# Shaping a minibinder against the ferric uptake regulation protein

The binder covers a largely helical surface of the bacterial ferric uptake regulation protein. Two adjacent prolines and nearby tyrosines offer nonpolar contact, bordered by a loop rich in small residues, several arginines and an aspartate.

Target sequence: MHDHSHHDHHHHHHAPLDTQLAEAEALCRKSGAQLTPLRRQVLALVLKAEQPVGAYALLDQLKAERAGAAPPTVYRALDFLLEQGLIHRVESLNAYVGCVSAGEQHAHQFLICRDCGTTLELSDAGIEAALKAAAAREGFSALKMTVEIEGVCGNCQGA

Starting binder, 66 residues: MTREERRNRLYPPEYYEFFRRTFAEDNPELARSPEFEDIVERLFLELMARYERETGRPGRLWFRRR

The predicted pose of the binder on its target:
Amino acid sequence: MHDHSHHDHHHHHHAPLDTQLAEAEALCRKSGAQLTPLRRQVLALVLKAEQPVGAYALLDQLKAERAGAAPPTVYRALDFLLEQGLIHRVESLNAYVGCVSAGEQHAHQFLICRDCGTTLELSDAGIEAALKAAAAREGFSALKMTVEIEGVCGNCQGA
Amino acid sequence: MTREERRNRLYPPEYYEFFRRTFAEDNPELARSPEFEDIVERLFLELMARYERETGRPGRLWFRRR
Repeated sequence: MHDHSHHDHHHHHHAPLDTQLAEAEALCRKSGAQLTPLRRQVLALVLKAEQPVGAYALLDQLKAERAGAAPPTVYRALDFLLEQGLIHRVESLNAYVGCVSAGEQHAHQFLICRDCGTTLELSDAGIEAALKAAAAREGFSALKMTVEIEGVCGNCQGA
Repeated sequence: MTREERRNRLYPPEYYEFFRRTFAEDNPELARSPEFEDIVERLFLELMARYERETGRPGRLWFRRR
């Protein structure tokens, strides 16, 4: 007996890694770019990270599989992935997160605990709408939006 | 002293060799350009400086032996 699920529209769903990488490759082809094996590997490392990951950690991990890997190679791959919209930079941390590219580029909203470093990503439509509306009042078409909120998480508040 | 010799005194040669190779693989048309060697070296030096600045980690050679 064959059943197929209705396609649901999900928030915060994470597809398997190889599905994410296949989608990323397709997006690069559409833009006339190529997700080379090296670029794909760096993207995989970012997508697998449970927290925002910096260039030093990426280099360390990359060296495990590519002897001689160099800092410029990591940065070039990161800059490519940023340009393609496949990752996002958390500016206050100089670190990177994967971008859910299921067809949308929206405001990235981060909560960053200053005491333990835990970083959570929000997906609040109200925040995004407010930022777009504010930009529009000034005659801007918002292309890229990031909100970084530094605070203290529940665990660190000692409630 | 050649550009290569100056670069290799500052940074591990394997860093440049790896970067140059992967950059050429990623940009095959540029790799055939007469400007390629200048572009790849300028980019390498710029990105090494960025790494040192952003991570606080040395990218330069450290020789303590002798």

The binder's helix 2 runs past the target's loop at residues 66 to 70 and reaches target Arg39 and Arg76. Its helix 4 covers target Pro71, Pro72, Tyr75 and Tyr56.

All structures and outcomes here come from computation, not experiment. Each trial makes substitutions in the binder and is compared with the reference, the best design so far.

## Trial 1

R50L and T55I alter helix 4. Binder Arg50 lies against target Tyr75, forms a salt bridge with Asp79 and hydrogen-bonds to Tyr96, while binder Thr55 touches target Tyr56.

The binder with both substitutions is predicted to underperform the reference badly, and no reliable pose emerges. Leucine's inability to make arginine's polar contacts is a plausible cause, although T55I may contribute.

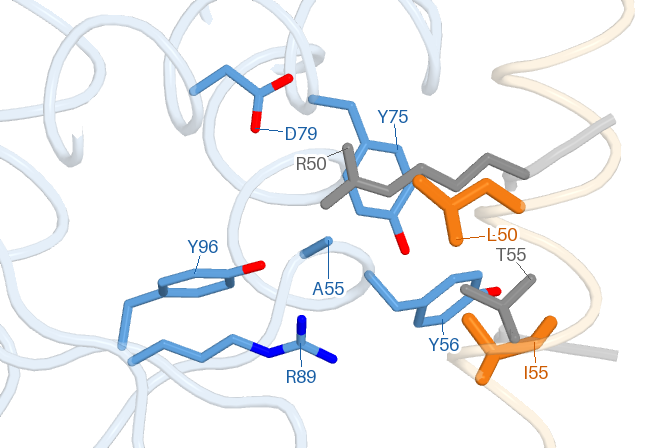
R50L and T55I near target Tyr56, Tyr75 and Asp79, with old side chains gray, new ones orange and target residues blue. Dashes in these pictures mark polar contacts in a single prediction; the discussion ignores those that don't recur across predictions.

## Trial 2

D26G removes a helix 2 aspartate that pairs with target Arg39. L47I reshapes a helix 4 leucine resting on target Pro72, Tyr75 and Arg76.

Together they push predicted binding sharply downward, leaving the binder's placement uncertain. Glycine forfeits the salt bridge, and both new residues favor helices less than those they replace, so either could be responsible.

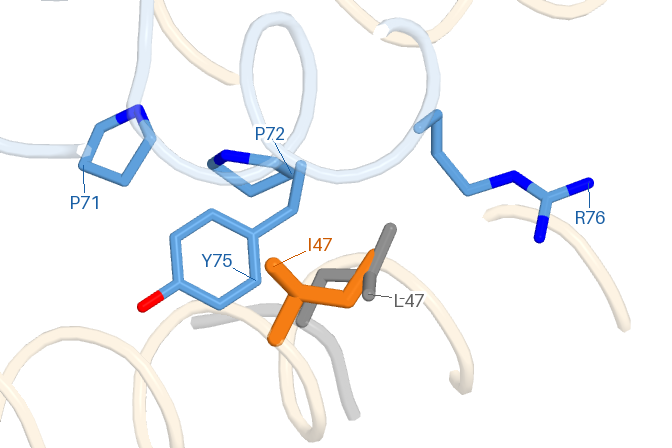
L47I beside target Pro72, Tyr75 and Arg76.

## Trial 3

F18T, D26N and F44D come together. Binder Phe18 lies along the target's loop and Thr73, binder Asp26 pairs with target Arg39, and binder Phe44 covers target Pro72.

On this prediction, the set would make binding far weaker, with no dependable pose. Losing two aromatic rings and putting a carboxylate beside a proline probably undermines the nonpolar packing.

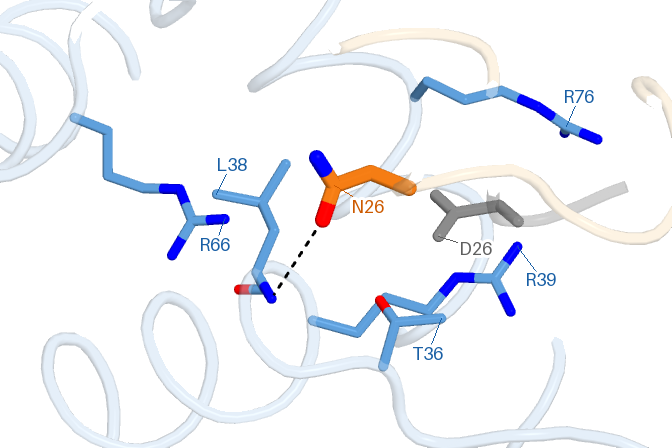
D26N near target Thr36, Arg39 and Arg76.

## Trial 4

T22D places an acid in helix 2, where threonine touches target Leu38.

When this substitution is modeled, the complex is stabilized, and T22D enters the reference. Binder Asp22 forms a salt bridge with target Arg76, which loses its contact with binder Leu47. The gain likely reflects charge complementarity with this arginine-rich edge.

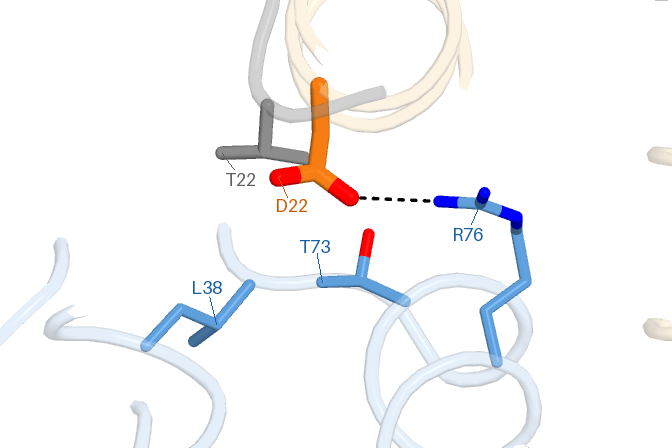
T22D with target Leu38, Thr73 and Arg76.

## Trial 5

L47H replaces a helix 4 leucine that now touches only target Pro72.

The computed effect is a large reduction in target engagement. Binder His47 contacts target Pro72 and Tyr75, while binder Tyr15 loses its hydrogen bond and packing with target Lys63. These changes do not readily explain so large a drop.

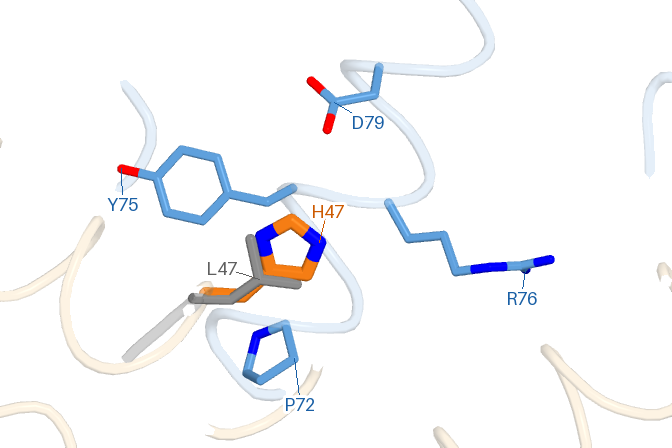
L47H among target Pro72, Tyr75, Arg76 and Asp79.

## Trial 6

F19A, D26G and L47Y span both helices. Binder Phe19 rests on target Pro72 and Arg76, binder Asp26 now bridges target Arg39 and Arg76, and binder Leu47 meets target Pro72.

The combination greatly weakens predicted affinity and yields no trustworthy pose. Stripping a ring and a charge from helix 2 is a likely cause, though no substitution is isolated.

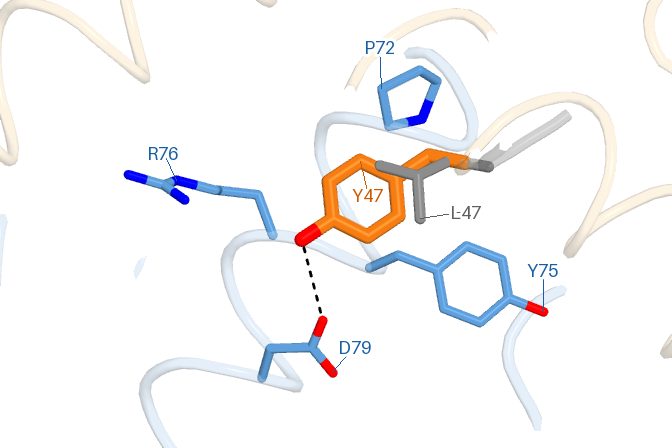
L47Y beside target Pro72, Tyr75 and Asp79.

## Trial 7

F23Y and N27W change binder residues that respectively press against and graze target Arg76. R50E reverses the charge facing target Asp79.

This binder is predicted to fall far short of the reference, and its position cannot be assigned reliably. Repulsion between binder Glu50 and target Asp79 is a reasonable suspect, as is the added bulk near target Arg76.

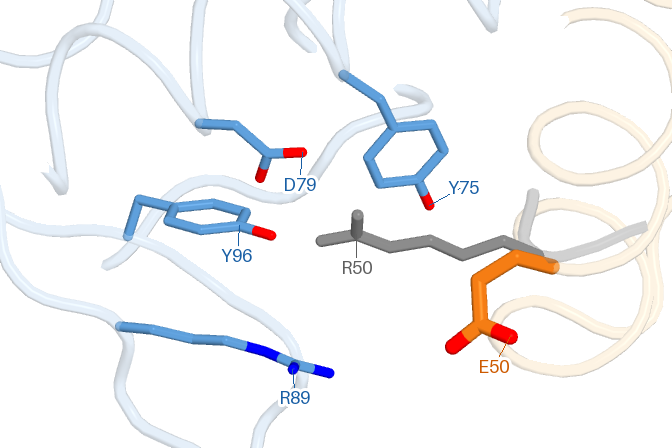
R50E, laid onto the earlier design's pose, near target Tyr75, Asp79, Arg89 and Tyr96.

## Trial 8

D26Q neutralizes the acid between target Arg39 and Arg76. M48Y enlarges a residue covering the target's two prolines, and Y51W enlarges one seated among target Ala55, Tyr56, Leu59, Pro71 and Tyr75.

Overall, they push predicted binding downward. The larger side chains find no new partners. Binder Gln26 trades salt bridges for hydrogen bonds, and binder Asp22 loses its bridge to target Arg76, so weaker charge pairing may account for the decline.

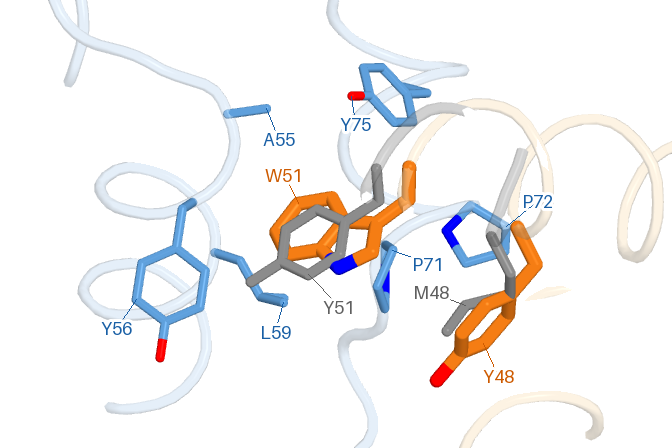
Y51W and M48Y with target Tyr56, Leu59, Pro71, Pro72 and Tyr75.

## Trial 9

F18L shrinks the helix 2 residue lying against target Arg66, Gly68, Ala69 and Thr73.

On this prediction, binding would be little different, and the reference stands. Binder Leu18 keeps only target Gly68 and Ala69. Binder Asp22 exchanges its salt bridge for a hydrogen bond to target Thr73, and binder Asp26 loses its bridge to target Arg39. The aromatic ring appears dispensable.

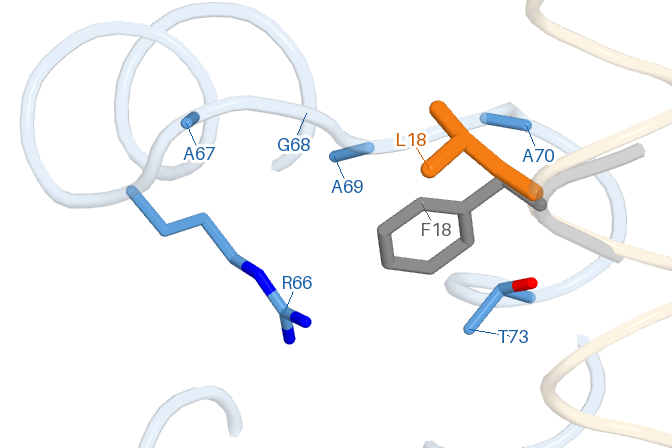
F18L alongside target Arg66, Gly68, Ala69 and Thr73.

## Trial 10

Y16R, L47Y and R50K are combined. Binder Tyr16 has no steady partner, Leu47 touches target Pro72, and binder Arg50 engages target Tyr75, Asp79 and Tyr96.

When modeled, the complex is essentially unaffected, and the substitutions are not kept. Binder Lys50 retains only target Tyr75, but binder Tyr47 spreads over target Pro72, Tyr75 and Arg76 and hydrogen-bonds to Asp79. One position may compensate for the other.

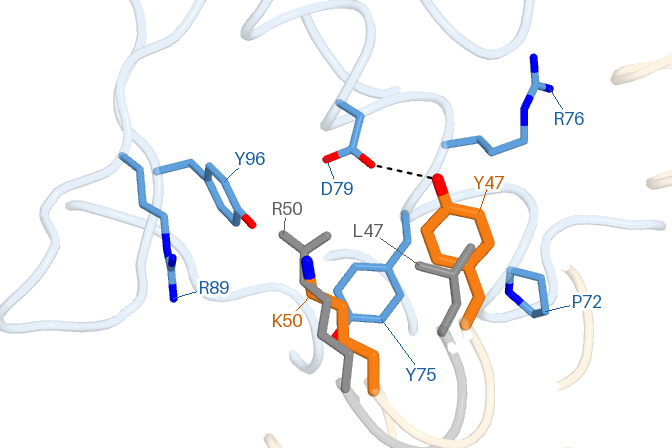
L47Y and R50K near target Pro72, Tyr75, Asp79 and Tyr96.

## Trial 11

F18L, facing the target's loop, returns with N27Q, which lengthens a binder loop residue that grazes target Arg76.

Computed target engagement improves, and both join the reference. Binder Leu18 and Asp22 behave much as in trial 9, but binder Asp26 keeps its bridge to target Arg39. Only N27Q separates the two trials. Since glutamine still just brushes target Arg76, its benefit is probably indirect.

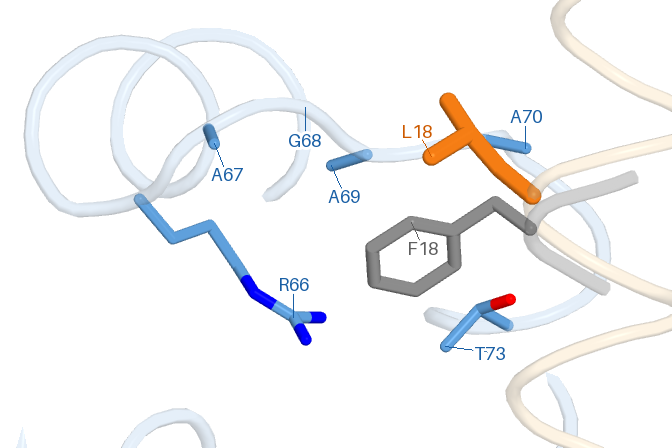
F18L with target Gly68, Ala69 and Thr73.

## Trial 12

L47H, beside target Pro72, is paired with P58G, at a binder loop position without lasting target contact.

The pair improves predicted affinity and is carried forward. Binder His47 again touches target Pro72 and Tyr75. On helix 2, Phe19 reaches target Thr73, binder Arg21 hydrogen-bonds to the backbone of target Gly68, and binder Glu25 pairs with target Arg66.

Histidine fared badly in trial 5, so its effect seems to depend on context. A more flexible loop, or the substitutions from trial 11, may let the binder settle differently.

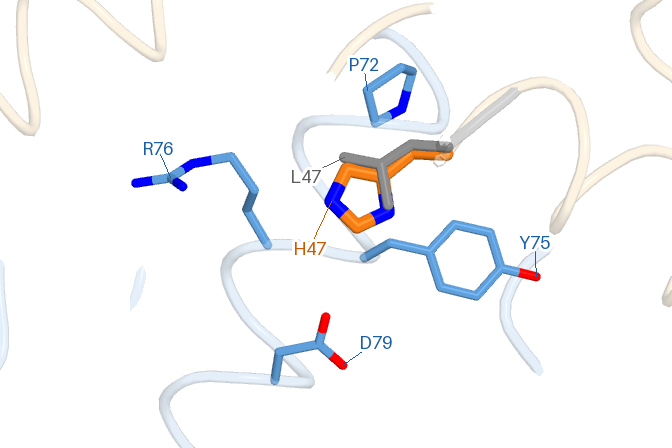
L47H next to target Pro72, Tyr75 and Arg76.

## Trial 13

M48E puts a charge in helix 4, where methionine covers target Pro71 and Pro72.

The binder with M48E is predicted to underperform the reference. Its Glu48 makes no steady contact, and its Tyr51 loses target Pro71. Proline rings offer a carboxylate no hydrogen bond donor, which probably explains the preference for methionine.

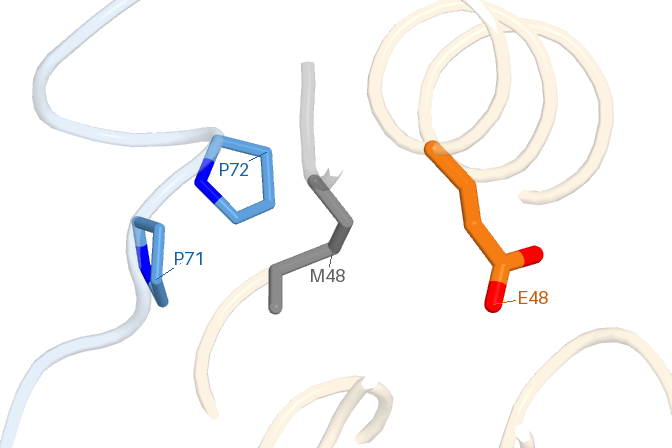
M48E beside target Pro71 and Pro72.

## Trial 14

L18Q changes the contact with target Gly68 and Ala69, and F23Y the contact with target Arg76. E54Q neutralizes a helix 4 glutamate that pairs with target Arg89, hydrogen-bonds to Tyr75 and touches Asn94.

The three push predicted binding steeply downward. Binder Gln54 keeps only the hydrogen bond, Gln18 keeps only target Gly68, and binder Tyr23 stays on target Arg76. The missing salt bridge and thinner packing may both matter.

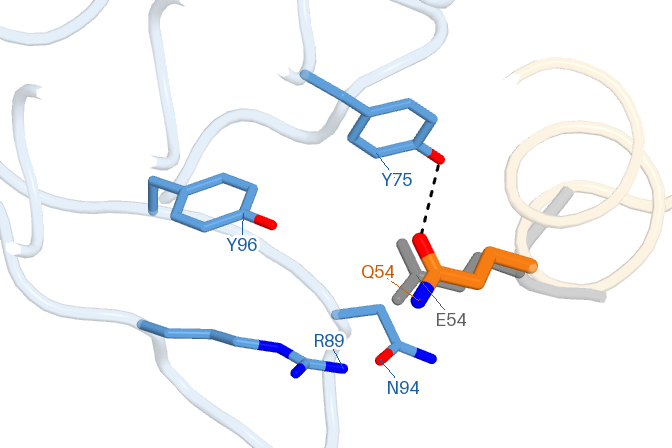
E54Q with target Tyr75, Arg89 and Asn94.

## Trial 15

E25K reverses the helix 2 charge paired with target Arg66, and F44L trims a helix 4 residue on target Pro72.

On this prediction, binding would be much weaker. Binder Leu44 still meets the proline, but Lys25 has no steady partner, and binder Phe19 loses target Thr73 and Arg76. Charge repulsion may unsettle helix 2, though a cost from F44L cannot be excluded.

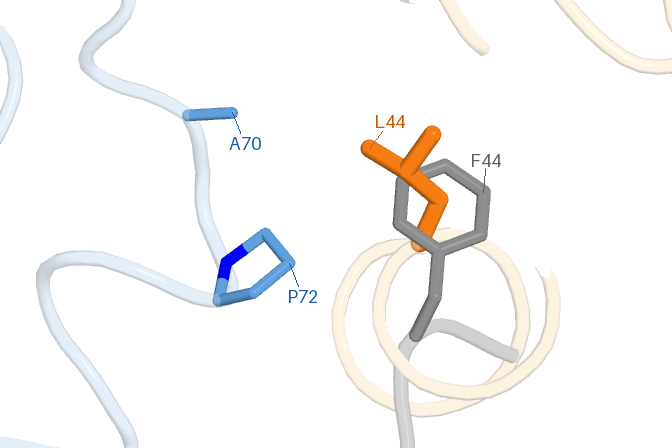
F44L near target Ala70 and Pro72.

## Trial 16

H47E and R50Q alter helix 4 neighbors that both lean on target Tyr75. The histidine also touches target Pro72, and the arginine bonds to target Asp79 and Tyr96.

When the pair is modeled, the complex is severely destabilized and has no credible pose. Adding an acid near target Asp79 while removing its positive partner probably turns attraction into repulsion.

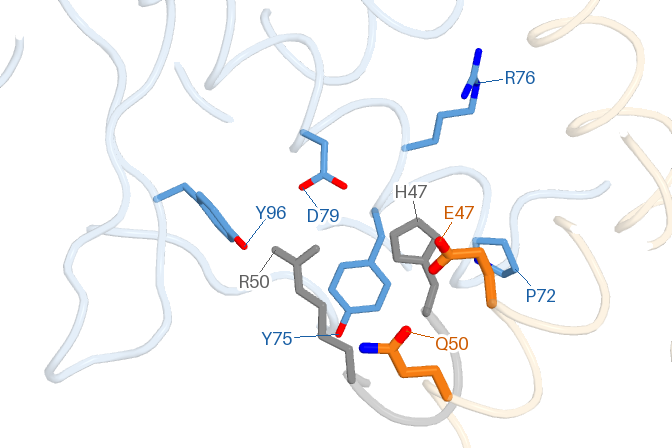
H47E and R50Q among target Pro72, Tyr75, Asp79 and Tyr96.

## Trial 17

Y15E, Y16H and D26E all lie in helix 2. Binder Tyr15 covers target Ala70 and Pro71, binder Tyr16 lacks a steady partner, and binder Asp26 bonds to target Thr36, Arg39 and Arg76.

Predicted target engagement improves, and all three are kept. Binder Glu26 retains target Thr36 and Arg39 and reaches Leu38, giving up the Arg76 bridge. Binder Glu15 touches only target Ala70, and binder His16 remains free. Elsewhere, binder Leu43, Thr55 and Trp62 gain packing. Longer reach and extra negative charge may help, but the credit cannot be divided.

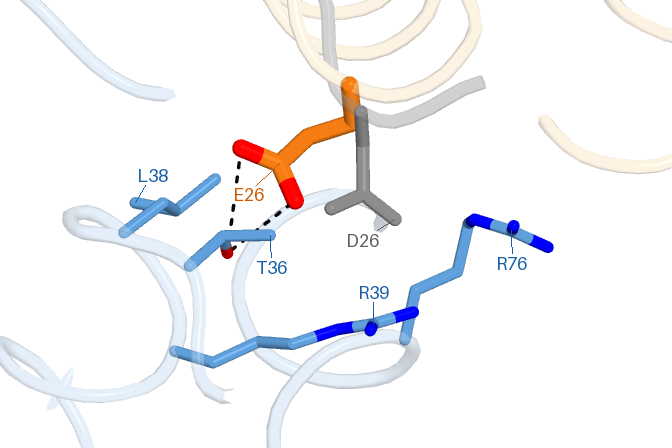
D26E with target Thr36, Leu38, Arg39 and Arg76.

## What the target wants from a binder

The best design comes from trial 17 and carries Y15E, Y16H, F18L, T22D, D26E, N27Q, L47H and P58G. It is predicted to bind far better than the start, with a confidently modeled interface.

Final sequence: MTREERRNRLYPPEEHELFRRDFAEEQPELARSPEFEDIVERLFLEHMARYERETGRGGRLWFRRR

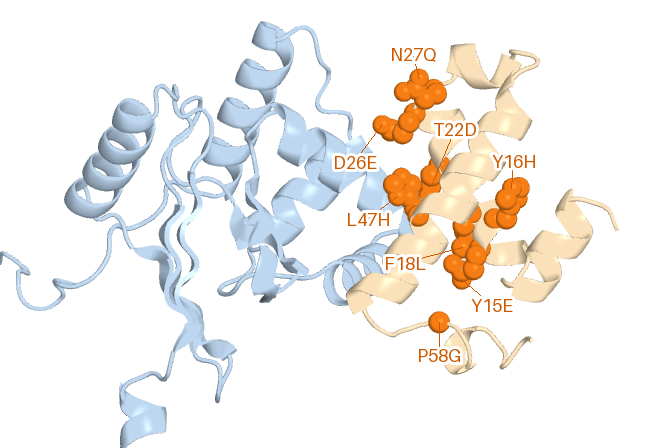
The final complex, with the target pale blue, the binder pale orange and side chains that differ from the start as orange spheres.

The predictions favor a nonpolar center, with binder Phe19, Phe44, Met48 and Tyr51 around the target's prolines and tyrosines. Leucine suffices at binder position 18, while histidine at 47 suits only some backgrounds.

Around that center, they favor matched charges. Acids at binder positions 22, 25 and 26 face the target's arginines, in the final design Arg66 and Arg39. On helix 4, binder Arg50 pairs with target Asp79, and binder Glu54 with target Arg89. Lysine at binder position 50 is tolerated in a variant where Tyr47 takes over the bond to target Asp79.

The predictions disfavor an acid at binder position 48. With less certainty, because these substitutions come in groups, they also disfavor acids at 44, 47 or 50, loss of the ring at 19, and loss of the negative charge at 25, 26 or 54.